# A nanobody against an IrrE N-terminal-like domain

The target is an IrrE N-terminal-like domain-containing protein from Eubacteriales.

Target sequence: MTNLEHLLELARHEKIMLLYQKLRNCSRDKLLGLYVWDPVAPCIILDESLHHNERLHTCVLAEELGHHFSGIRRNFMITSPGQDRITVSKDETGAMRWATDYLVPDAELMYAVSKLKLRSCWELAEHFQVTQFFMWRKLGFLRTCFRNTGIKVRSRDIFTVEMVPCMEIPAGMAR

Starting nanobody, numbered sequentially along the chain: QVQLQESGGGLVQPGGSLRLSCAASGTISKYFNYGWYRQAPGKERELVASINFNDITTYAESVEGRFTISRDNVKNTLYLQMNSLKPEDTAMYYCRDYRTGSWGQGTQVTVSS

Predicted structure:
């Protein structure tokens, strides 16, 4: 099964209504998907153009599922100044972290870099069948020692990826 | 929220075997990714094995060929079968559900004469 087919099965398993529509651009970026929480029938709405780009379709669907699994159960389209904007910002990061951890697991990434010798963001994106932007976001989450995994990615640019041990700032050298 | 409980650790002689188990408060599911990690005293926590939603397994080089990660859809349990154990396998072992990124308290594996 393809990654997209697995994600579609996951959405069905979670009883998420999946709809395809022509989504309008509301700003500088094209709107490709959104997640609408509902206690009875949560919904993911994807742009119709994704049918013609399987890799982007996979990445967008994964991010919307990330909202489902990592988000707070409320309507993100209703916001208030201050607290809700902070919560929405955390939810966007959480959704992308979920999606990148799902499609590009840390273990498989470490194997691809260390054993398969794939060193560029482009090579890794091809290997995992994700967009370069999606892979860059994954690598970004690993530039710190999050969740005590012991290893982080040190990437200087999109052409070179390195895996290095985590390092701690000595006590008393606060930033 | 998923709560993880590891079990199956203990004291074993070199060359012996152990099977670690991980159960979640929810069901271990074929739709999600799981992994086993370990941390020896004075060392950083390291990945031991993982299994993804497509049943692709990955192993640390130090355990490849000796350890096997699996999940049981009937018992809804994640396993780590550890064979040909060595003293350097002595560590606290943790399972991880990548759905939430949560860790359990772990189960101790000690390999000594």
């Amino acid at each position: 099964m393809t990654n997209l087919e697995h994600l579609l099965e996951l959405a069905r398993h979670e009883k998420i209504m999946l709809l395809y529509q022509k989504l309008r651009n509301c700003s500088r970026d094209k709107l490709l998907g959104l997640y609408v929480w509902d206690p009875v029938a949560p919904c993911i709405i994807l742009d119709e153009s994704l049918h013609h780009n399987e890799r982007l379709h996979t990445c967008v669907l994964a991010e919307e599922l990330g909202h489902h699994f990592s988000g707070i159960r409320r309507n993100f389209m209703i916001t208030s100044p201050g607290q809700d904007r902070i919560t929405v910002s955390k939810d966007e990061t959480g959704a992308m972290r979920w999606a990148t951890d799902y499609l590009v697991p840390d273990a498989e990434l470490m194997y691809a870099v260390s054993k398969l010798k794939l060193r560029s963001c482009w090579e890794l994106a091809e290997h995992f069948q994700v967009t370069q932007f999606f892979m860059w976001r994954k690598l970004g989450f690993l530039r710190t020692c999050f969740r005590n995994t012991g290893i982080k990615v040190r990437s200087r640019d999109i052409f070179t990826v390195e895996m290095v041990p985590c390092m701690e700032i000595p006590a008393g050298m606060a930033r | 929220q998923v709560q993880l409980q590891e079990s199956g650790g203990g004291l074993v002689q070199p060359g012996g075997s152990l099977r670690l188990s991980c159960a979640a408060s929810g069901t271990i599911s074929k739709y999600f990714n799981y992994g086993w990690y370990r941390q020896a005293p004075g060392k950083e926590r390291e990945l031991v094995a993982s299994i993804n939603f497509n049943d692709i397994t990955t192993y640390a080089e130090s355990v490849e060929g000796r350890f096997t990660i699996s999940r049981d859809n009937v018992k809804n349990t994640l396993y780590l079968q550890m064979n040909s154990l060595k003293p350097e396998d002595t560590a606290m072992y943790y399972c991880r559900d990548y759905r939430t990124g949560s860790w359990g308290q772990g189960t101790q594996v000690t390999v000594s004469s």

The structures here are computed rather than measured, so every effect on binding drawn from them is a prediction.

## CDR3 near the target's Trp98

The first candidate changes tyrosine 98 to phenylalanine in the nanobody's CDR3, where the tyrosine only grazes the target's Trp98. The modelled interface deteriorates relative to the starting design. The variant cannot be placed reliably on the target, so the contacts do not explain why losing the hydroxyl matters.

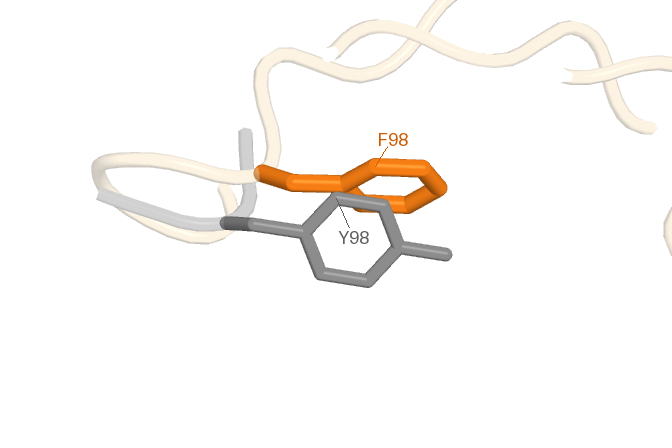
Tyrosine 98 to phenylalanine, with the old side chain in gray and the new in orange; target residues, blue in the close-ups, are here too distant to be drawn. The close-ups each come from a single predicted structure, whose polar contacts are dashed; the description keeps to bonds found in a majority of the models.

## CDR2 and CDR1, from the target's N-terminus to Glu108

In CDR2, Asn54 lies against the target's His6 and hydrogen bonds to it. Changing asparagine 54 to arginine is computed to be favorable, and this becomes the best design so far. Arg54 still rests on His6 but hydrogen bonds to the target's Asn3, while the binder's Thr58 gains contact with the target's Glu108. The longer side chain probably helps by reaching a new polar partner without giving up the histidine.

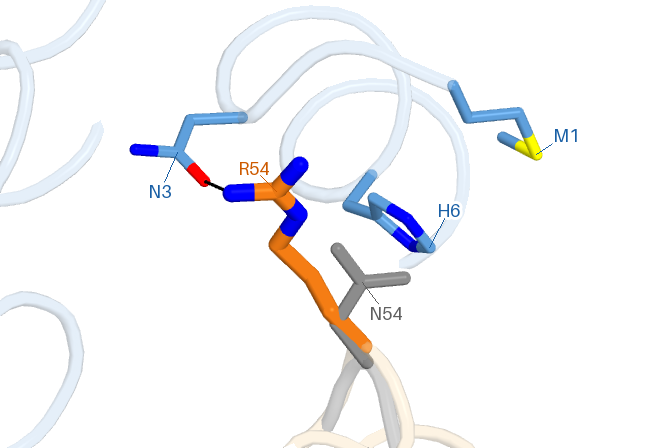
Asparagine 54 to arginine, beside the target's Met1, Asn3 and His6.

With Arg54 in place, the next candidate changes serine 50 to valine, at a CDR2 position that just brushes the target's Ala107. It scores below the best design so far. Valine does pack against Ala107, so the added contact evidently is not enough; perhaps a branched, nonpolar group suits the surroundings less well than a small hydroxyl.

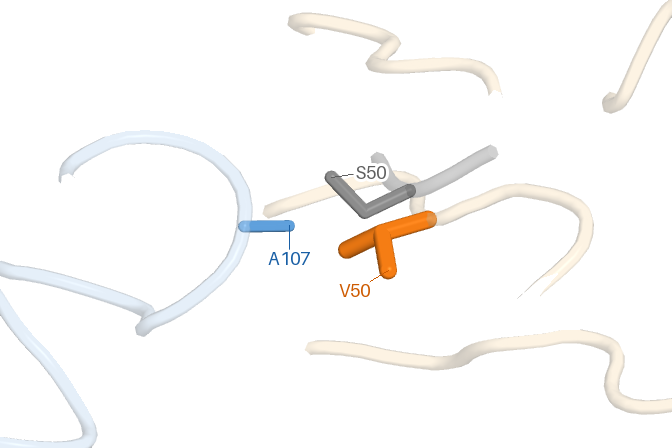
Serine 50 to valine, next to the target's Ala107.

The binder's Asn52, also in CDR2, touches the target's Glu108 and forms a hydrogen bond with it. When asparagine 52 changes to histidine, the modelled interaction gets much weaker. No dependable pose emerges, though a plausible reading is that the ring is too bulky for the space the amide occupies.

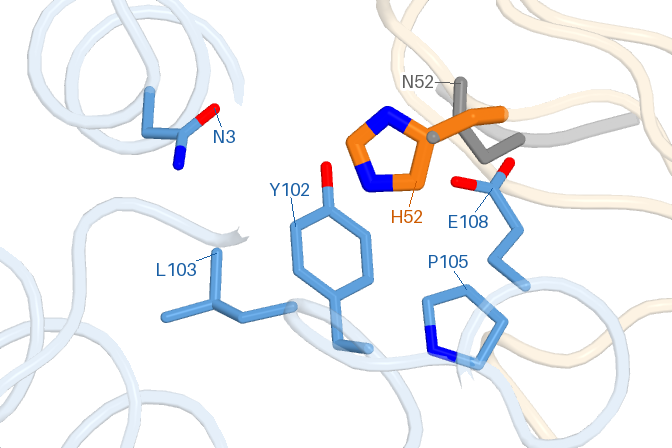
Asparagine 52 to histidine, with the target's Asn3, Tyr102, Leu103, Pro105 and Glu108.

Changing arginine 54 to tyrosine replaces the side chain that bonds to the target's Asn3 and leans on His6. By the model, this candidate is far less likely to bind. Its placement is uncertain, but a rigid aromatic ring may be unable to follow the path of the flexible arginine.

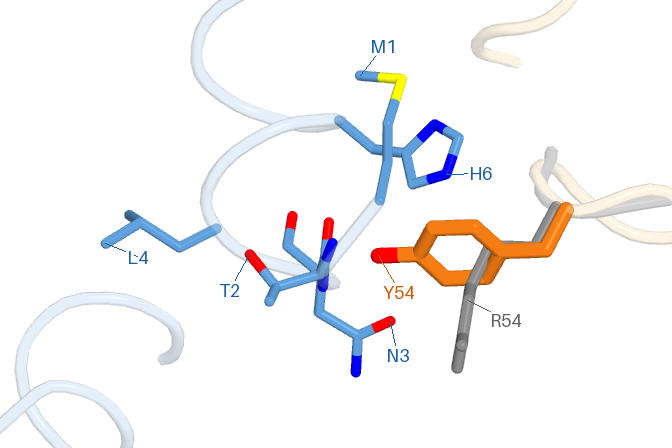
Arginine 54 to tyrosine, laid onto the earlier design's pose near the target's Met1, Asn3 and His6.

Over in CDR1, Asn33 hydrogen bonds to the backbone of the target's Tyr102. The change of asparagine 33 to tryptophan is computed to be strongly unfavorable. There is no trustworthy geometry to inspect. A bond to the main chain requires a close approach, and an indole probably cannot fit where the small amide does.

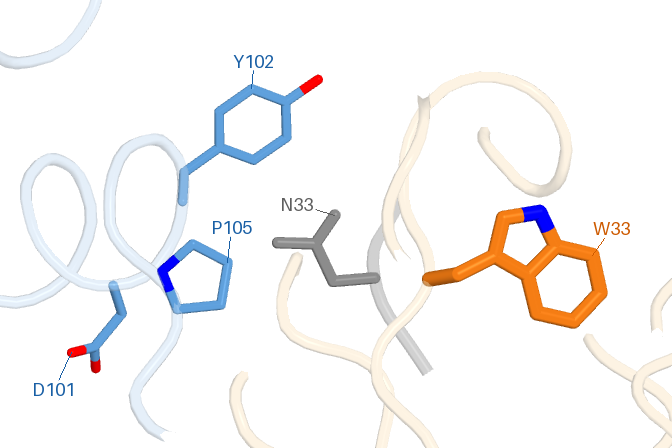
Asparagine 33 to tryptophan, with the target's Asp101, Tyr102 and Pro105.

## CDR3 beside the target's Phe69

The next candidate changes arginine 99 to asparagine in CDR3, where the arginine lies against the target's Phe69. The modelled interface improves, and Asn99 joins Arg54 in the best design so far. The new amide hydrogen bonds to the target's Trp98, and the nanobody shifts on the target. A short, neutral polar group seems well suited to the indole NH, although the shift may also contribute.

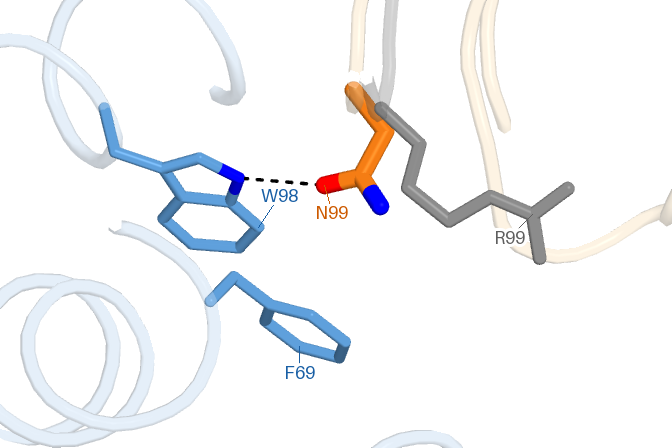
Arginine 99 to asparagine, beside the target's Phe69 and Trp98.

## CDR2 and CDR3 along the target's helices

Ile56 in CDR2 makes only glancing contact with the target's Glu108. With isoleucine 56 changed to leucine, the candidate scores below the best design so far. Leucine is just as marginal a neighbor of Glu108, so the contacts leave the difference unexplained.

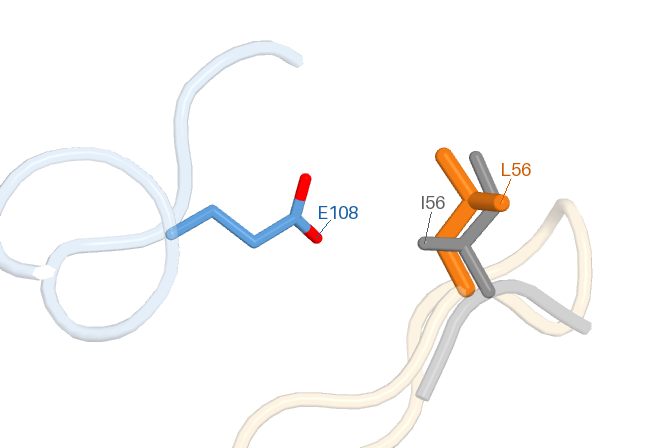
Isoleucine 56 to leucine, near the target's Glu108.

In the same loop, Phe53 nestles among the target's His6, Tyr102 and Leu103. Changing phenylalanine 53 to tryptophan makes the modelled interaction much weaker. Tryptophan keeps His6 and Tyr102, reaches Asn3 and even hydrogen bonds to the Tyr102 backbone, but it loses Leu103. The larger ring probably sits less well in this hydrophobic site, at a cost the new bond cannot repay.

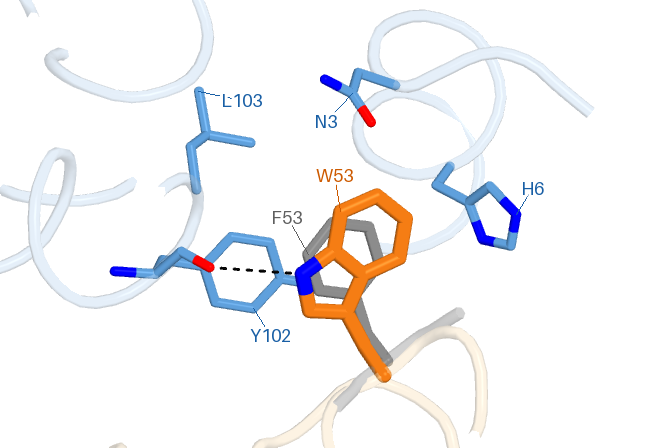
Phenylalanine 53 to tryptophan, among the target's Asn3, His6, Tyr102 and Leu103.

In the current pose, the binder's Arg54 hydrogen bonds to both Asn3 and the Met1 backbone of the target, while resting on His6. Changing arginine 54 to glutamine is computed to be unfavorable. The pose moves, and glutamine holds on to Met1 and His6 but not Asn3. The lost bond, the lost positive charge or both could be responsible.

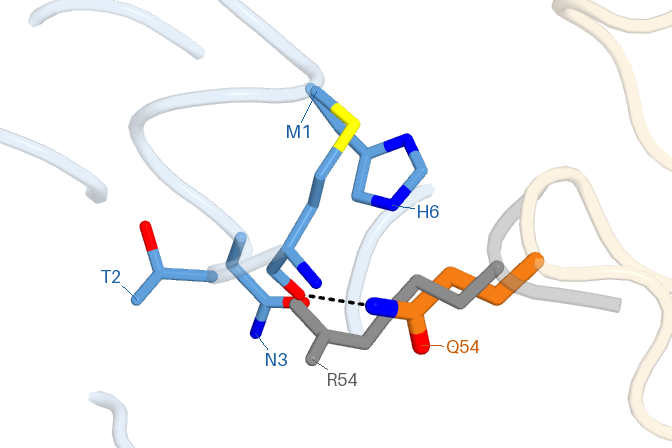
Arginine 54 to glutamine, with the target's Met1, Thr2, Asn3 and His6.

Back in CDR3, changing asparagine 99 to isoleucine replaces the amide that bonds to the target's Trp98. The modelled interface deteriorates sharply. Isoleucine touches the target's Phe69, Trp98 and Tyr102, but its side chain cannot hydrogen bond. Despite the aromatic surroundings, a well-placed polar group appears to be worth more here than hydrophobic contact.

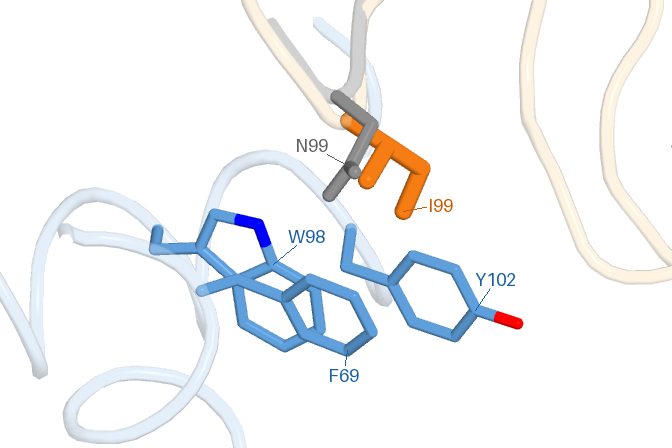
Asparagine 99 to isoleucine, among the target's Phe69, Trp98 and Tyr102.

Another candidate changes phenylalanine 53 to leucine, at the CDR2 position that meets the target's His6, Tyr102 and Leu103. It scores far below the best design so far and has no reliable pose. Since the larger tryptophan also fares badly, the site seems to favor the size and flat shape of a phenyl ring.

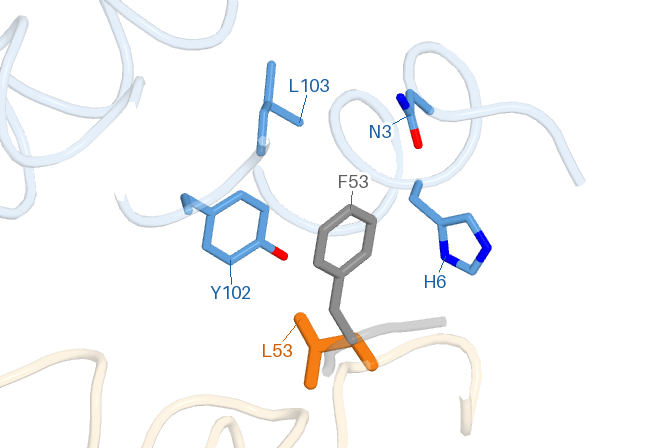
Phenylalanine 53 to leucine, superimposed on the earlier design's pose with the target's Asn3, His6, Tyr102 and Leu103.

## CDR2 around the target's Glu108

The binder's Asn52 still hydrogen bonds to the target's Glu108, and the next change is asparagine 52 to aspartate. The modelled interaction gets stronger, and Asp52 is carried forward with Arg54 and Asn99. Aspartate lies against Glu108, an apparently awkward pairing of negative charges. However, the binder's Arg54 now forms a salt bridge with Glu108, and its Ile56 packs against that glutamate too. Aspartate may help position the arginine, whose charge would in turn ease the repulsion.

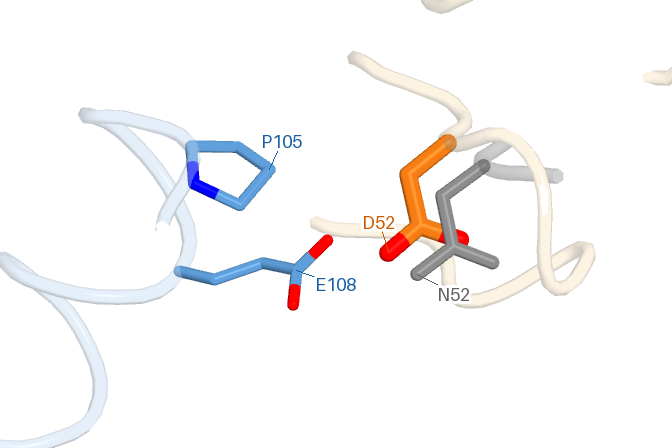
Asparagine 52 to aspartate, beside the target's Pro105 and Glu108.

Changing arginine 54 to asparagine restores the starting residue at a position that now engages the target's Asn3, His6 and Glu108. This candidate is much less likely to bind, by the model, and its pose is unresolved. Asparagine cannot make the salt bridge, and its lack of charge probably leaves the binder's Asp52 facing Glu108 without compensation.

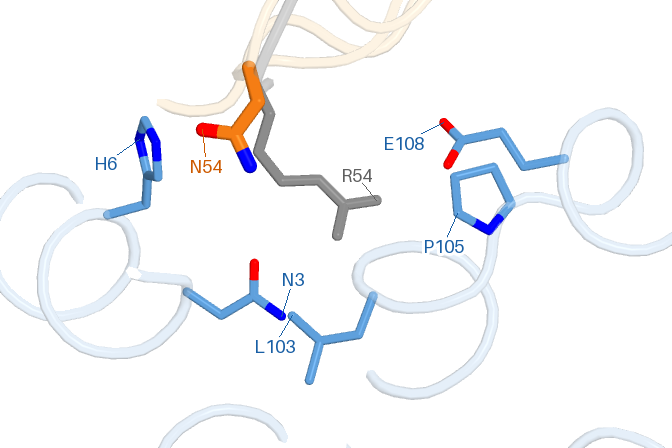
Arginine 54 to asparagine, laid onto the earlier design's pose with target residues including Asn3, His6 and Glu108.

Next comes isoleucine 56 to tyrosine, at the CDR2 position now packed against the target's Glu108. The change is computed to be highly unfavorable. Without a credible pose the cause is uncertain, but the large ring may crowd the arrangement around the glutamate.

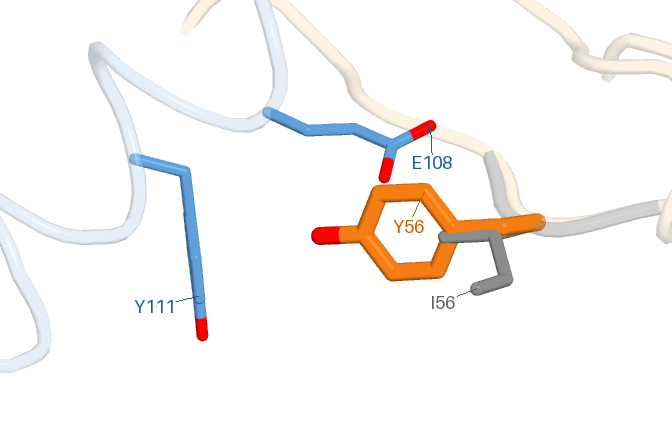
Isoleucine 56 to tyrosine, overlaid on the earlier design's pose near the target's Glu108 and Tyr111.

## CDR1 on the target's first helix

The binder's Tyr31 lies across the target's Glu9, Leu10 and His13, and its backbone hydrogen bonds to the target's Tyr102. On changing tyrosine 31 to proline, the modelled interface deteriorates greatly, and the nanobody has no well-defined placement. Proline removes the aromatic ring, lacks a backbone NH and constrains the loop, any of which could account for the loss.

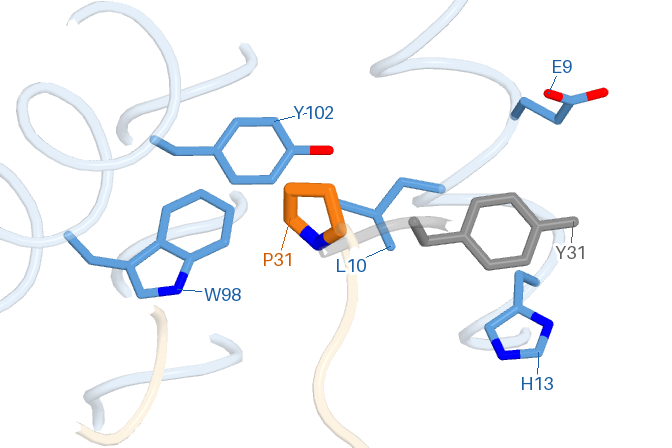
Tyrosine 31 to proline, laid onto the earlier design's pose with the target's Glu9, Leu10, His13, Trp98 and Tyr102.

## CDR2 beside the target's Ala107 and Glu108

Thr58 in CDR2 sits against the target's Ala107 and Glu108. The candidate that changes threonine 58 to arginine scores far below the best design so far. Its contacts cannot be read with confidence. Although a positive charge could complement Glu108, arginine may simply be too long for this spot.

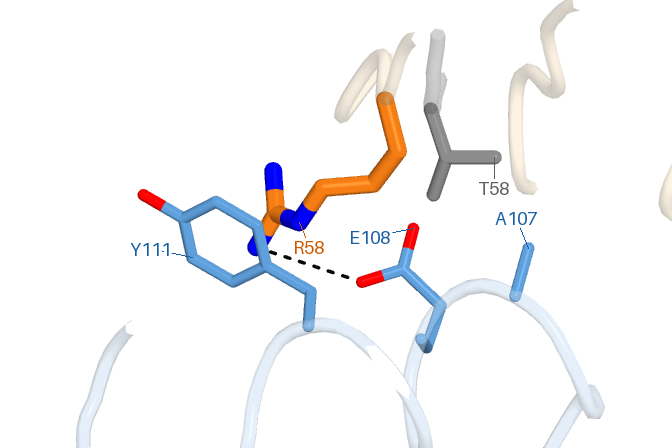
Threonine 58 to arginine, with the target's Ala107, Glu108 and Tyr111.

Changing isoleucine 56 to alanine shortens another binder side chain that rests on the target's Glu108. The modelled interaction is essentially unchanged, and Ile56 stays. Alanine hardly reaches the glutamate, which suggests that this packing contributes little. Leucine and tyrosine may therefore suffer from their shapes more than from any lost isoleucine contact.

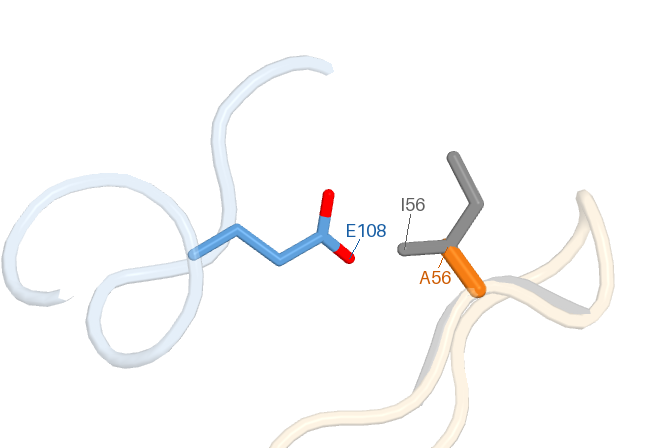
Isoleucine 56 to alanine, near the target's Glu108.

## The whole interface

The best design overall carries three changes: asparagine 52 to aspartate, asparagine 54 to arginine and arginine 99 to asparagine. It scores far above the starting design, and its interface is predicted with confidence.

Final sequence: QVQLQESGGGLVQPGGSLRLSCAASGTISKYFNYGWYRQAPGKERELVASIDFRDITTYAESVEGRFTISRDNVKNTLYLQMNSLKPEDTAMYYCRDYNTGSWGQGTQVTVSS

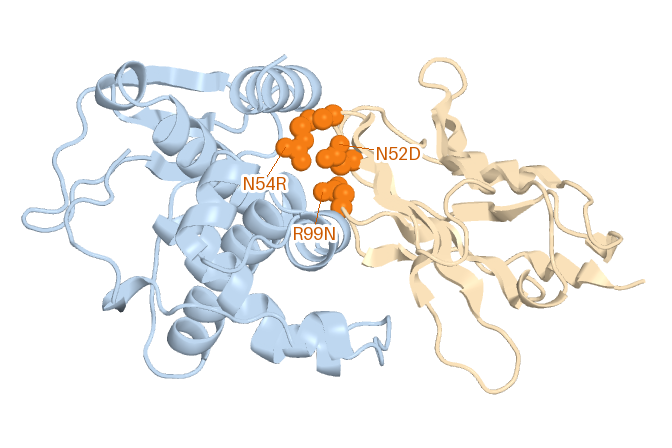
The final complex, with the target in pale blue, the nanobody in pale orange and the side chains that differ from the start as orange spheres.

The predictions favor a binder that sets two aromatic side chains on the target's helices: Tyr31 against Glu9, Leu10 and His13, and Phe53 among His6, Tyr102 and Leu103. They also favor small amides for specific hydrogen bonds, with Asn33 meeting the target's Tyr102 backbone and Asn99 meeting its Trp98. In CDR2, the preferred residue at position 54 is a long, positive arginine that spans the target's Asn3, His6 and Glu108, with Asp52 beside it. Nearby, compact residues do best: serine at 50, threonine at 58, and isoleucine or alanine at 56.

The final model also places the binder's Phe32 on the target's Leu10 and Phe69, and its framework Leu47 on Ala107. Framework Glu44 and Glu61 form salt bridges with the target's Lys152 and Lys115, respectively, though no candidate tests these four positions.

The predictions argue against added bulk at binder positions 33, 52, 56 and 58, a larger or smaller side chain at 53, proline at 31 and isoleucine at 99. They also disfavor removing the Tyr98 hydroxyl or giving up Arg54, particularly with Asp52 present. On this target, fit and well-placed polar groups appear to count for more than extra contact.